# Binder design against an ImmA/IrrE family metallo-endopeptidase

The target was an ImmA/IrrE family metallo-endopeptidase from Oscillospiraceae.

Target sequence: MDKRDIEKNVNIMLERYGYSQEHDNYIDIVDFVRKLGFSVGSAELEDNDDGFLIVQPNGVDGLNDRIIGVNSKRSYEFKRFIIAHEFAHFILHYKGGSAYLHRENKKGKNEEENEADYYAANLIMPKNSFLREYNNLKNSGLENNAIGVQLASIYKVPLESALRRISEVIDIQAPKAHFGY

Starting binder sequence: MLLEIAQLLLKMRFVDEEFEEAVLRFVKQLKPALDRFKLDDDDDDDDDDDDTIEELAEIFDEVEERLEEQRRERR

Predicted structure:
Amino acid sequence: MDKRDIEKNVNIMLERYGYSQEHDNYIDIVDFVRKLGFSVGSAELEDNDDGFLIVQPNGVDGLNDRIIGVNSKRSYEFKRFIIAHEFAHFILHYKGGSAYLHRENKKGKNEEENEADYYAANLIMPKNSFLREYNNLKNSGLENNAIGVQLASIYKVPLESALRRISEVIDIQAPKAHFGY
Amino acid sequence: MLLEIAQLLLKMRFVDEEFEEAVLRFVKQLKPALDRFKLDDDDDDDDDDDDTIEELAEIFDEVEERLEEQRRERR
């Protein structure tokens, strides 16, 4: 699924949830996935495990057949991103037919992880909402680093995530090797 | 895949009762499915898969017992 298809899918999901890109900023990601039938929570995992997704095929109706877990040792902001990331794997990479496990502790950046990251970024930092808040902050006279800190606070995400999102949203038409930190 | 799920569940420690109950329900529903795979394999015969399926069933029995024990201690 290319980036445009991901954006289209996320925008439909946000609209169905009742999220307004004109007025809202952060999203209650736990409530979002629970309303889509997911069981989600935190547990103590091994230090290298950030989170996981389990899907039970042909499962019983209700909340038990789609499970997202996050490591209770992670920060609030990082947990929120991990939930969105694991949900993205369900949408993009679960093909049905068998029990499915994704663990966010495997090494290696691959196309599926990049797709899930982009989907998660669009879900937790929606493009038009994020652009609006960026422009408000820029018009107030803040420098880019200060803007990133404020956006991380507004969207309740890690600073690195907000900085990457600035590059994705503001520089969508810009040269590729752009954002330095 | 199922072995990795069991290993993950054996090592985790729950802090949320509602989440724990959801995971326990998943485990309870999975065990009958494992028994069905065992029966299907016997019809065509291949001994290698029987040991693996039986090991999975034993591991998920252990997972269920550990989760039930953890749940009782929470009360």

All structures and binding effects described here were computed, and none was measured.

## 1. Arg13 and Phe19

Changing binder Arg13 to Tyr and Phe19 to Thr was predicted to impair binding. Arg13 had formed a backbone hydrogen bond with target Glu44, while Phe19, in helix 2, had covered target strand residues including Gly41, Phe52, Ile67 and Gly69. The variant could not be placed reliably. Threonine may have been too small for that patch, although either substitution could have been responsible. The starting design remained the reference.

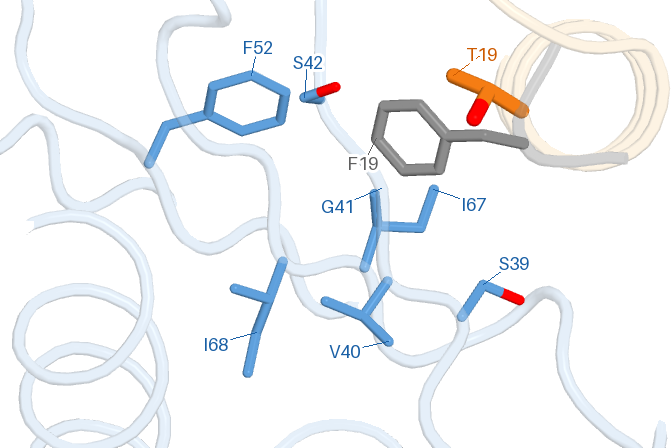
Phe19 to Thr, overlaid on the earlier pose near target Gly41, Phe52 and Ile67, with the old side chain gray, the new one orange and target residues blue. Throughout, dashed lines are the polar contacts of just the one model drawn; only those that persist from model to model count as bonds in the text.

## 2. Ile5 and Phe26

With Ile5 to Thr and Phe26 to Tyr, predicted affinity decreased. Ile5, in helix 1, had rested against target Ile54 and Leu101, and Phe26, in helix 2, against target Ile54, Gln56 and Ile67. Both substitutions brought hydroxyls to largely nonpolar surroundings, a possible cost, but no dependable binding pose emerged. Neither was kept.

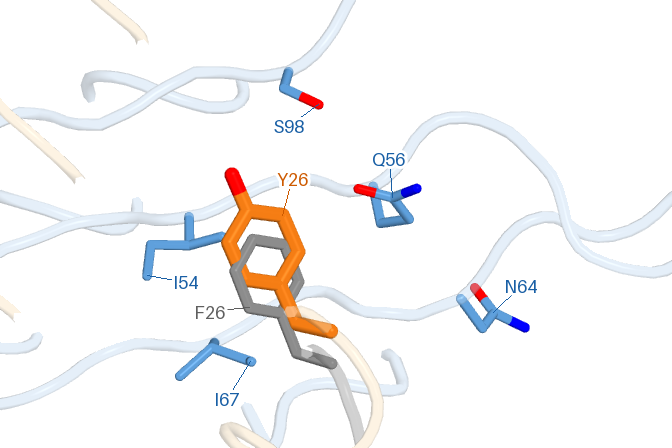
Phe26 to Tyr beside target Ile54, Gln56 and Ile67.

## 3. Leu8, Arg13 and Gln29

The combination of Leu8 to Met, Arg13 to Leu and Gln29 to Ser was predicted to impair binding. The original residues had touched target Phe52, Glu44 and Val60, respectively. The variant's placement was too uncertain to show which contact mattered, and the reference stood.

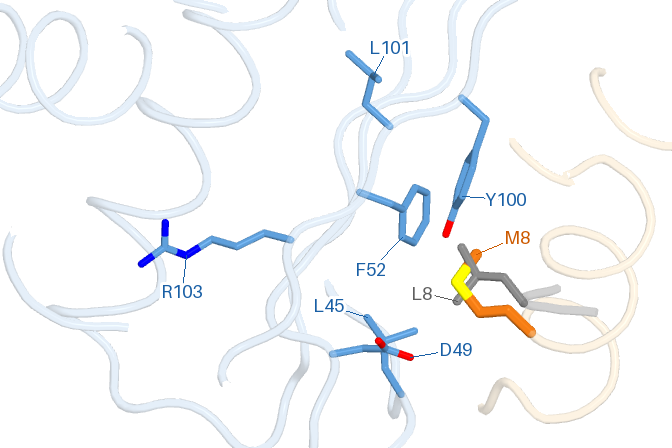
Leu8 to Met near target Phe52, Leu101 and Arg103.

## 4. Arg25 and Phe37

Arg25 to Lys and Phe37 to Arg, both in helix 2, increased predicted affinity. Arg25 had only grazed target Asn64, and neither new residue made a lasting contact. Elsewhere, binder Leu2 gained contact with target Ala99, but the interface offered little explanation for the improvement. This variant became the reference.

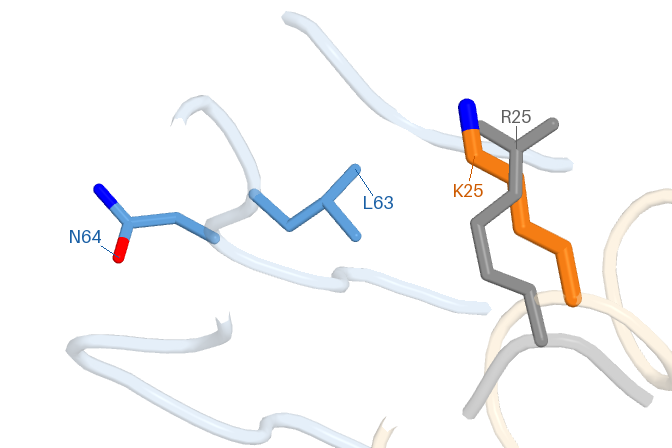
Arg25 to Lys near target Leu63 and Asn64.

## 5. Glu4, Met12 and Gln29

Glu4 to Gln, Met12 to Arg and Gln29 to Arg left predicted affinity essentially unchanged. Position 4 stayed marginal to the interface. Arg29 traded contact with target Val60 for a salt bridge to target Asp65. In the binder's loop, Arg12 kept contact with target Leu45, lost target Phe52 and brought a positive charge near target Arg103. Binder Lys11 also lost its salt bridge to target Glu46. Gains and losses may have cancelled, and the reference was retained.

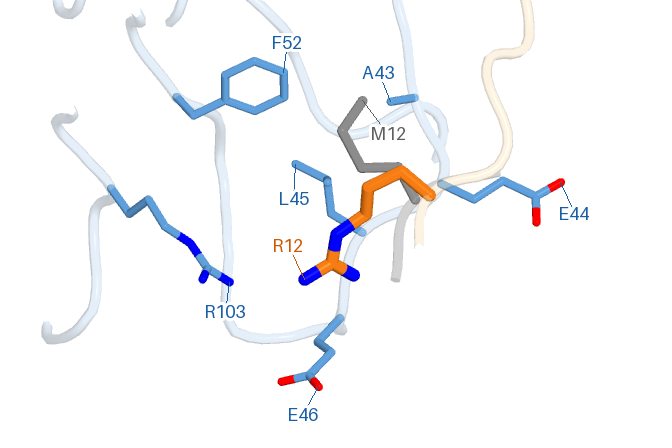
Met12 to Arg among target Leu45, Phe52 and Arg103.

## 6. Ile5, Leu8 and Arg13

Predicted affinity fell sharply with Ile5 to Val, Leu8 to Trp and Arg13 to Asn. The shorter Val5 no longer reached target Ile54. Trp8 extended beyond target Phe52 to Leu101 and Arg103, and Asn13 added a hydrogen bond to target Glu44. However, binder Met1 lost target Tyr100 and Leu101, and binder Leu2 lost target Ala99. The bulky indole and shortened residue 5 may have unseated the start of helix 1. The variant was discarded.

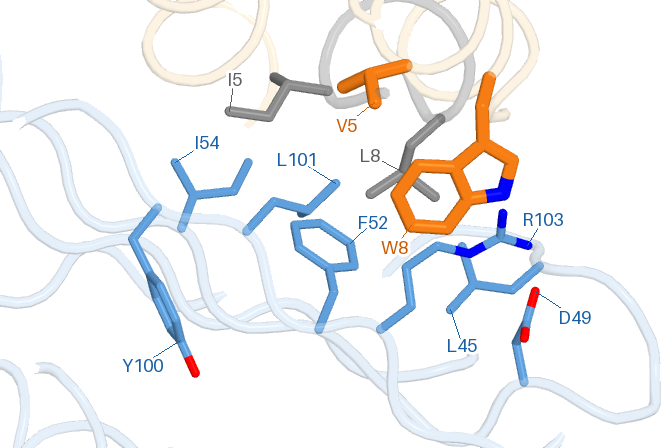
Leu8 to Trp and Ile5 to Val near target Phe52, Ile54, Leu101 and Arg103.

## 7. Met12, Gln29 and Arg75

Together, Met12 to Val, Gln29 to Arg and Arg75 to Gln were predicted to improve binding. Val12 kept contact with target Leu45 while giving up target Phe52, Arg29 again paired with target Asp65, and position 75 stayed off the interface. Compared with step 5, the salt bridge came without a new charge near target Arg103, which plausibly helped. All three were carried forward.

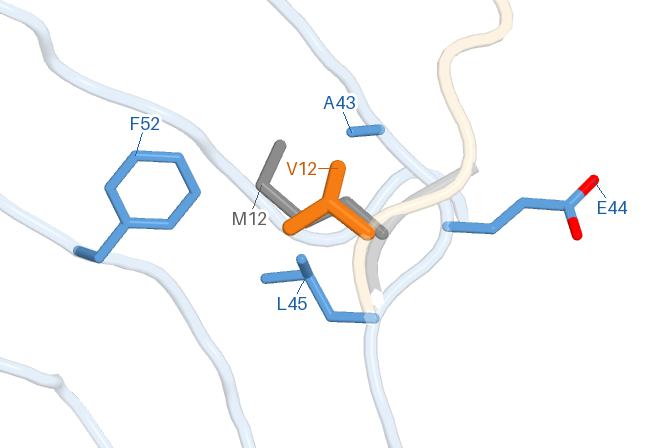
Met12 to Val near target Leu45 and Phe52.

## 8. Arg13 and Phe26

Arg13 to His with Phe26 to Tyr made little difference to predicted affinity. His13 preserved the backbone hydrogen bond to target Glu44 but lost the salt bridge that Arg13 made in this reference. Tyr26 kept the ring's contacts and added a hydrogen bond to target Gln56. Its tolerance here suggested that Thr5 was the likelier problem in step 2. The reference did not change.

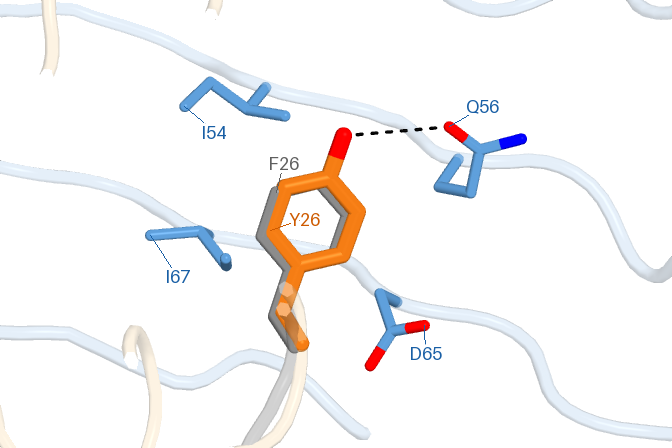
Phe26 to Tyr among target Ile54, Gln56, Asp65 and Ile67.

## 9. Phe19 and Leu30

Phe19 to Leu and Leu30 to Arg were predicted to impair binding severely. Position 30 still touched target Gln56, but Leu19 retained only target Gly41 from a patch spanning Ser39 to Gly41 and Ile67 to Gly69. Glycines leave a strand's backbone exposed, which suits a flat aromatic ring. Losing that ring was the probable cause, consistent with step 1, though Arg30 may have contributed. Both were dropped.

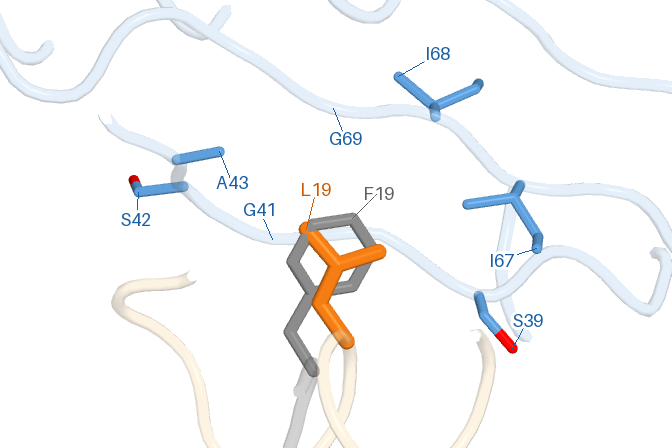
Phe19 to Leu near target Ser39, Gly41, Ile67 and Gly69.

## 10. Phe60 and Arg74

Predicted affinity increased with Phe60 to Tyr and Arg74 to Met. Neither helix 3 position contacted the target consistently before or after, and binder Val15 and Phe19 lost contact with target Ser42 and Ser39, respectively. The contacts did not account for the gain. The variant became the new reference.

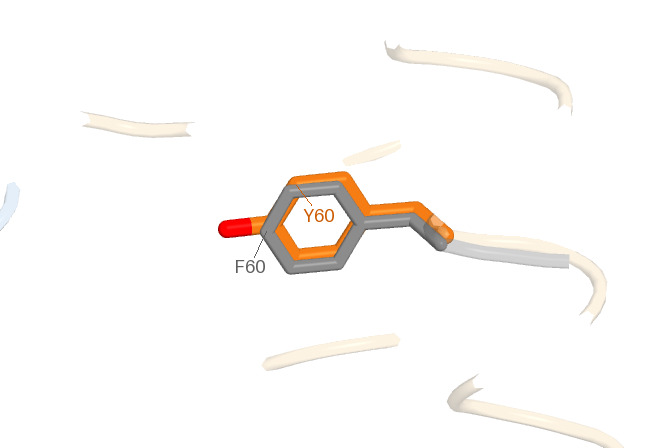
Phe60 to Tyr, with no target residue close enough to be drawn.

## 11. Met1, Leu2 and Arg13

Changing Met1 to Ile, Leu2 to Asn and Arg13 to Lys decreased predicted affinity. Ile1 still lay against target Ala99, Tyr100 and Leu101, and Lys13 maintained the contacts with target Glu44. The clearest difference was at position 2, where polar asparagine only brushed target Ala99 and Gln56. Weaker nonpolar contact there may have been the cost. None was adopted.

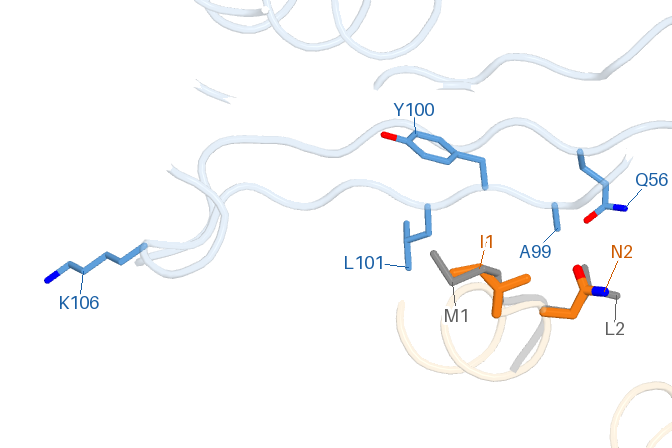
Met1 to Ile and Leu2 to Asn near target Ala99, Tyr100 and Leu101.

## 12. Asp16 and Leu67

After Asp16 to Glu and Leu67 to Ile, predicted affinity held about level. In the binder's loop, Asp16 had scarcely reached target Ser42, whereas the longer glutamate met target Gly41 and Ser42 and hydrogen-bonded to the latter's backbone. Binder position 67 stayed off the interface. The new bond may merely have replaced one to water, and the reference was kept.

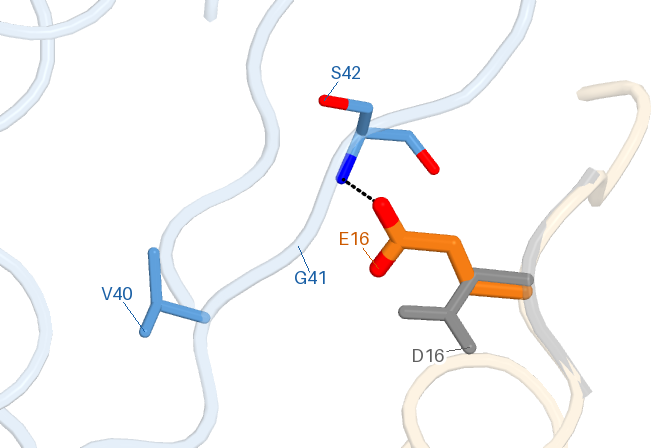
Asp16 to Glu beside target Val40, Gly41 and Ser42.

## 13. Phe26, Leu30 and Arg66

Phe26 to Ser, Leu30 to Val and Arg66 to Tyr were predicted to improve binding. Ser26 gave up target Ile54 and Ile67 but hydrogen-bonded to target Gln56 and Asp65. Val30 still touched target Gln56, and Tyr66 made no persistent contact. Binder Ile5, Leu8 and Leu9 gained contacts with target Gln56, Arg103 and Ile54, respectively, suggesting that the smaller side chains let helix 1 settle closer. The set entered the reference, with individual contributions unresolved.

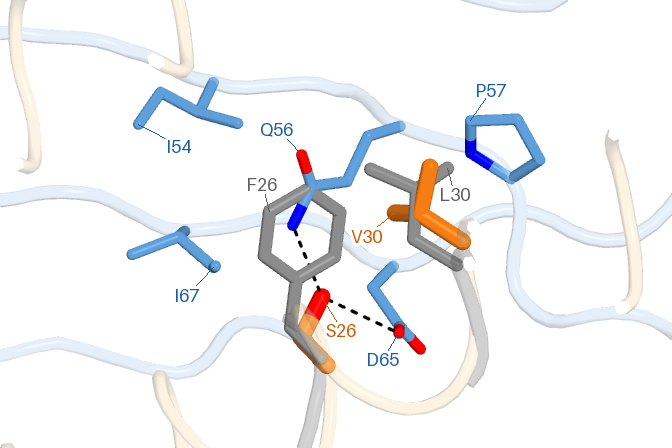
Phe26 to Ser and Leu30 to Val near target Ile54, Gln56, Asp65 and Ile67.

## 14. Ala22 and Ala33

Ala22 to Gln and Ala33 to Thr had no appreciable effect on predicted binding. Gln22 made fuller contact with target Ser39, and Thr33 met target Pro57 as alanine had. These helix 2 positions appeared to tolerate larger polar residues without benefit, so the reference remained.

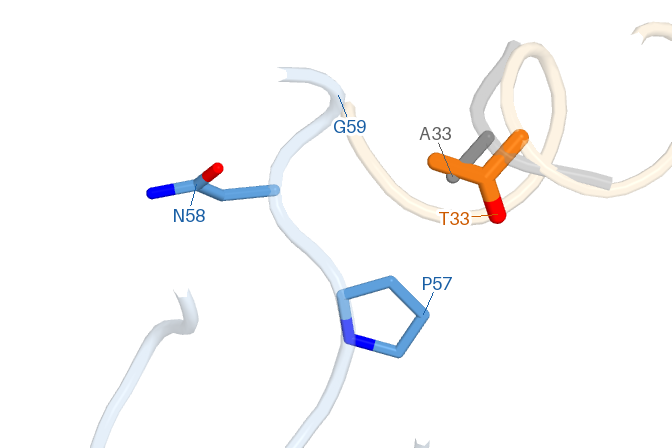
Ala33 to Thr near target Pro57, Asn58 and Gly59.

## 15. Ile5 and Val12

Ile5 to Tyr with Val12 to Lys greatly decreased predicted affinity. Ile5 had nestled among target Ile54, Gln56 and Leu101, and Val12 against target Leu45. The variant had no trustworthy pose. Tyrosine may have crowded its site and lysine may have been repelled by target Arg103, although a positive residue 12 had been tolerated in step 5. Both were rejected.

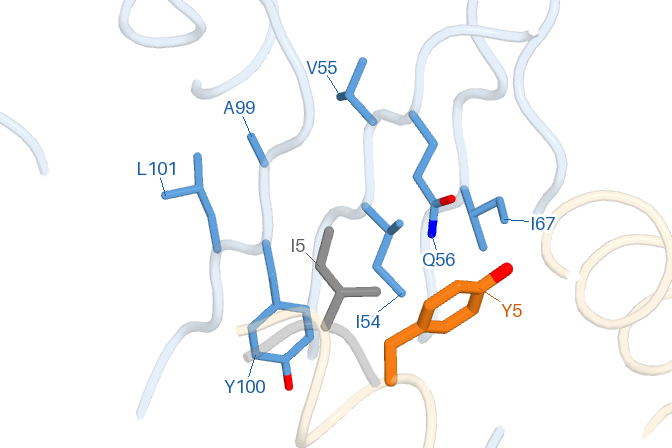
Ile5 to Tyr near target Ile54, Gln56 and Leu101.

## The resulting design

The design from step 13 was the best overall, with a confidently modelled interface and predicted binding far better than at the start.

Final binder sequence: MLLEIAQLLLKVRFVDEEFEEAVLKSVKRVKPALDRRKLDDDDDDDDDDDDTIEELAEIYDEVEEYLEEQRREMQ

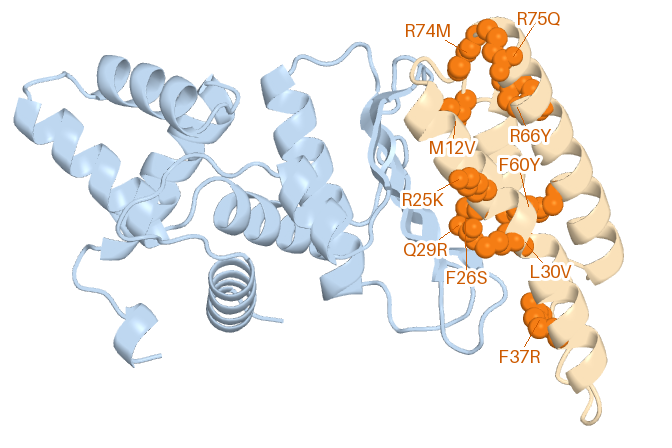
The final complex, with the target pale blue, the binder pale orange and side chains that differ from the start as orange spheres.

The predictions favored a nonpolar core against the target's strands: binder Phe19 over target Gly41, Ile67 and Gly69, Ile5 between target Ile54 and Leu101, and Leu8 against target Phe52. Binder Met1 and Leu2 extended this toward target Ala99, and the compact Val12 covered target Leu45.

Around that core, the favored design had polar partners. Binder Arg13 hydrogen-bonded through its backbone to target Glu44, Ser26 bonded to target Gln56 and Asp65, and Arg29 formed a salt bridge with target Asp65. Binder Tyr60 also hydrogen-bonded to target Gln56 in the final model, a contact not seen when it was introduced.

The predictions argued against smaller, nonaromatic residues at binder position 19, replacing Ile5 or Leu8, and a polar residue at position 2, and gave no support to a positive charge at position 12. Each was tested only alongside other substitutions, so these cautions were inferences. Extra contacts at the rim did not by themselves increase predicted affinity.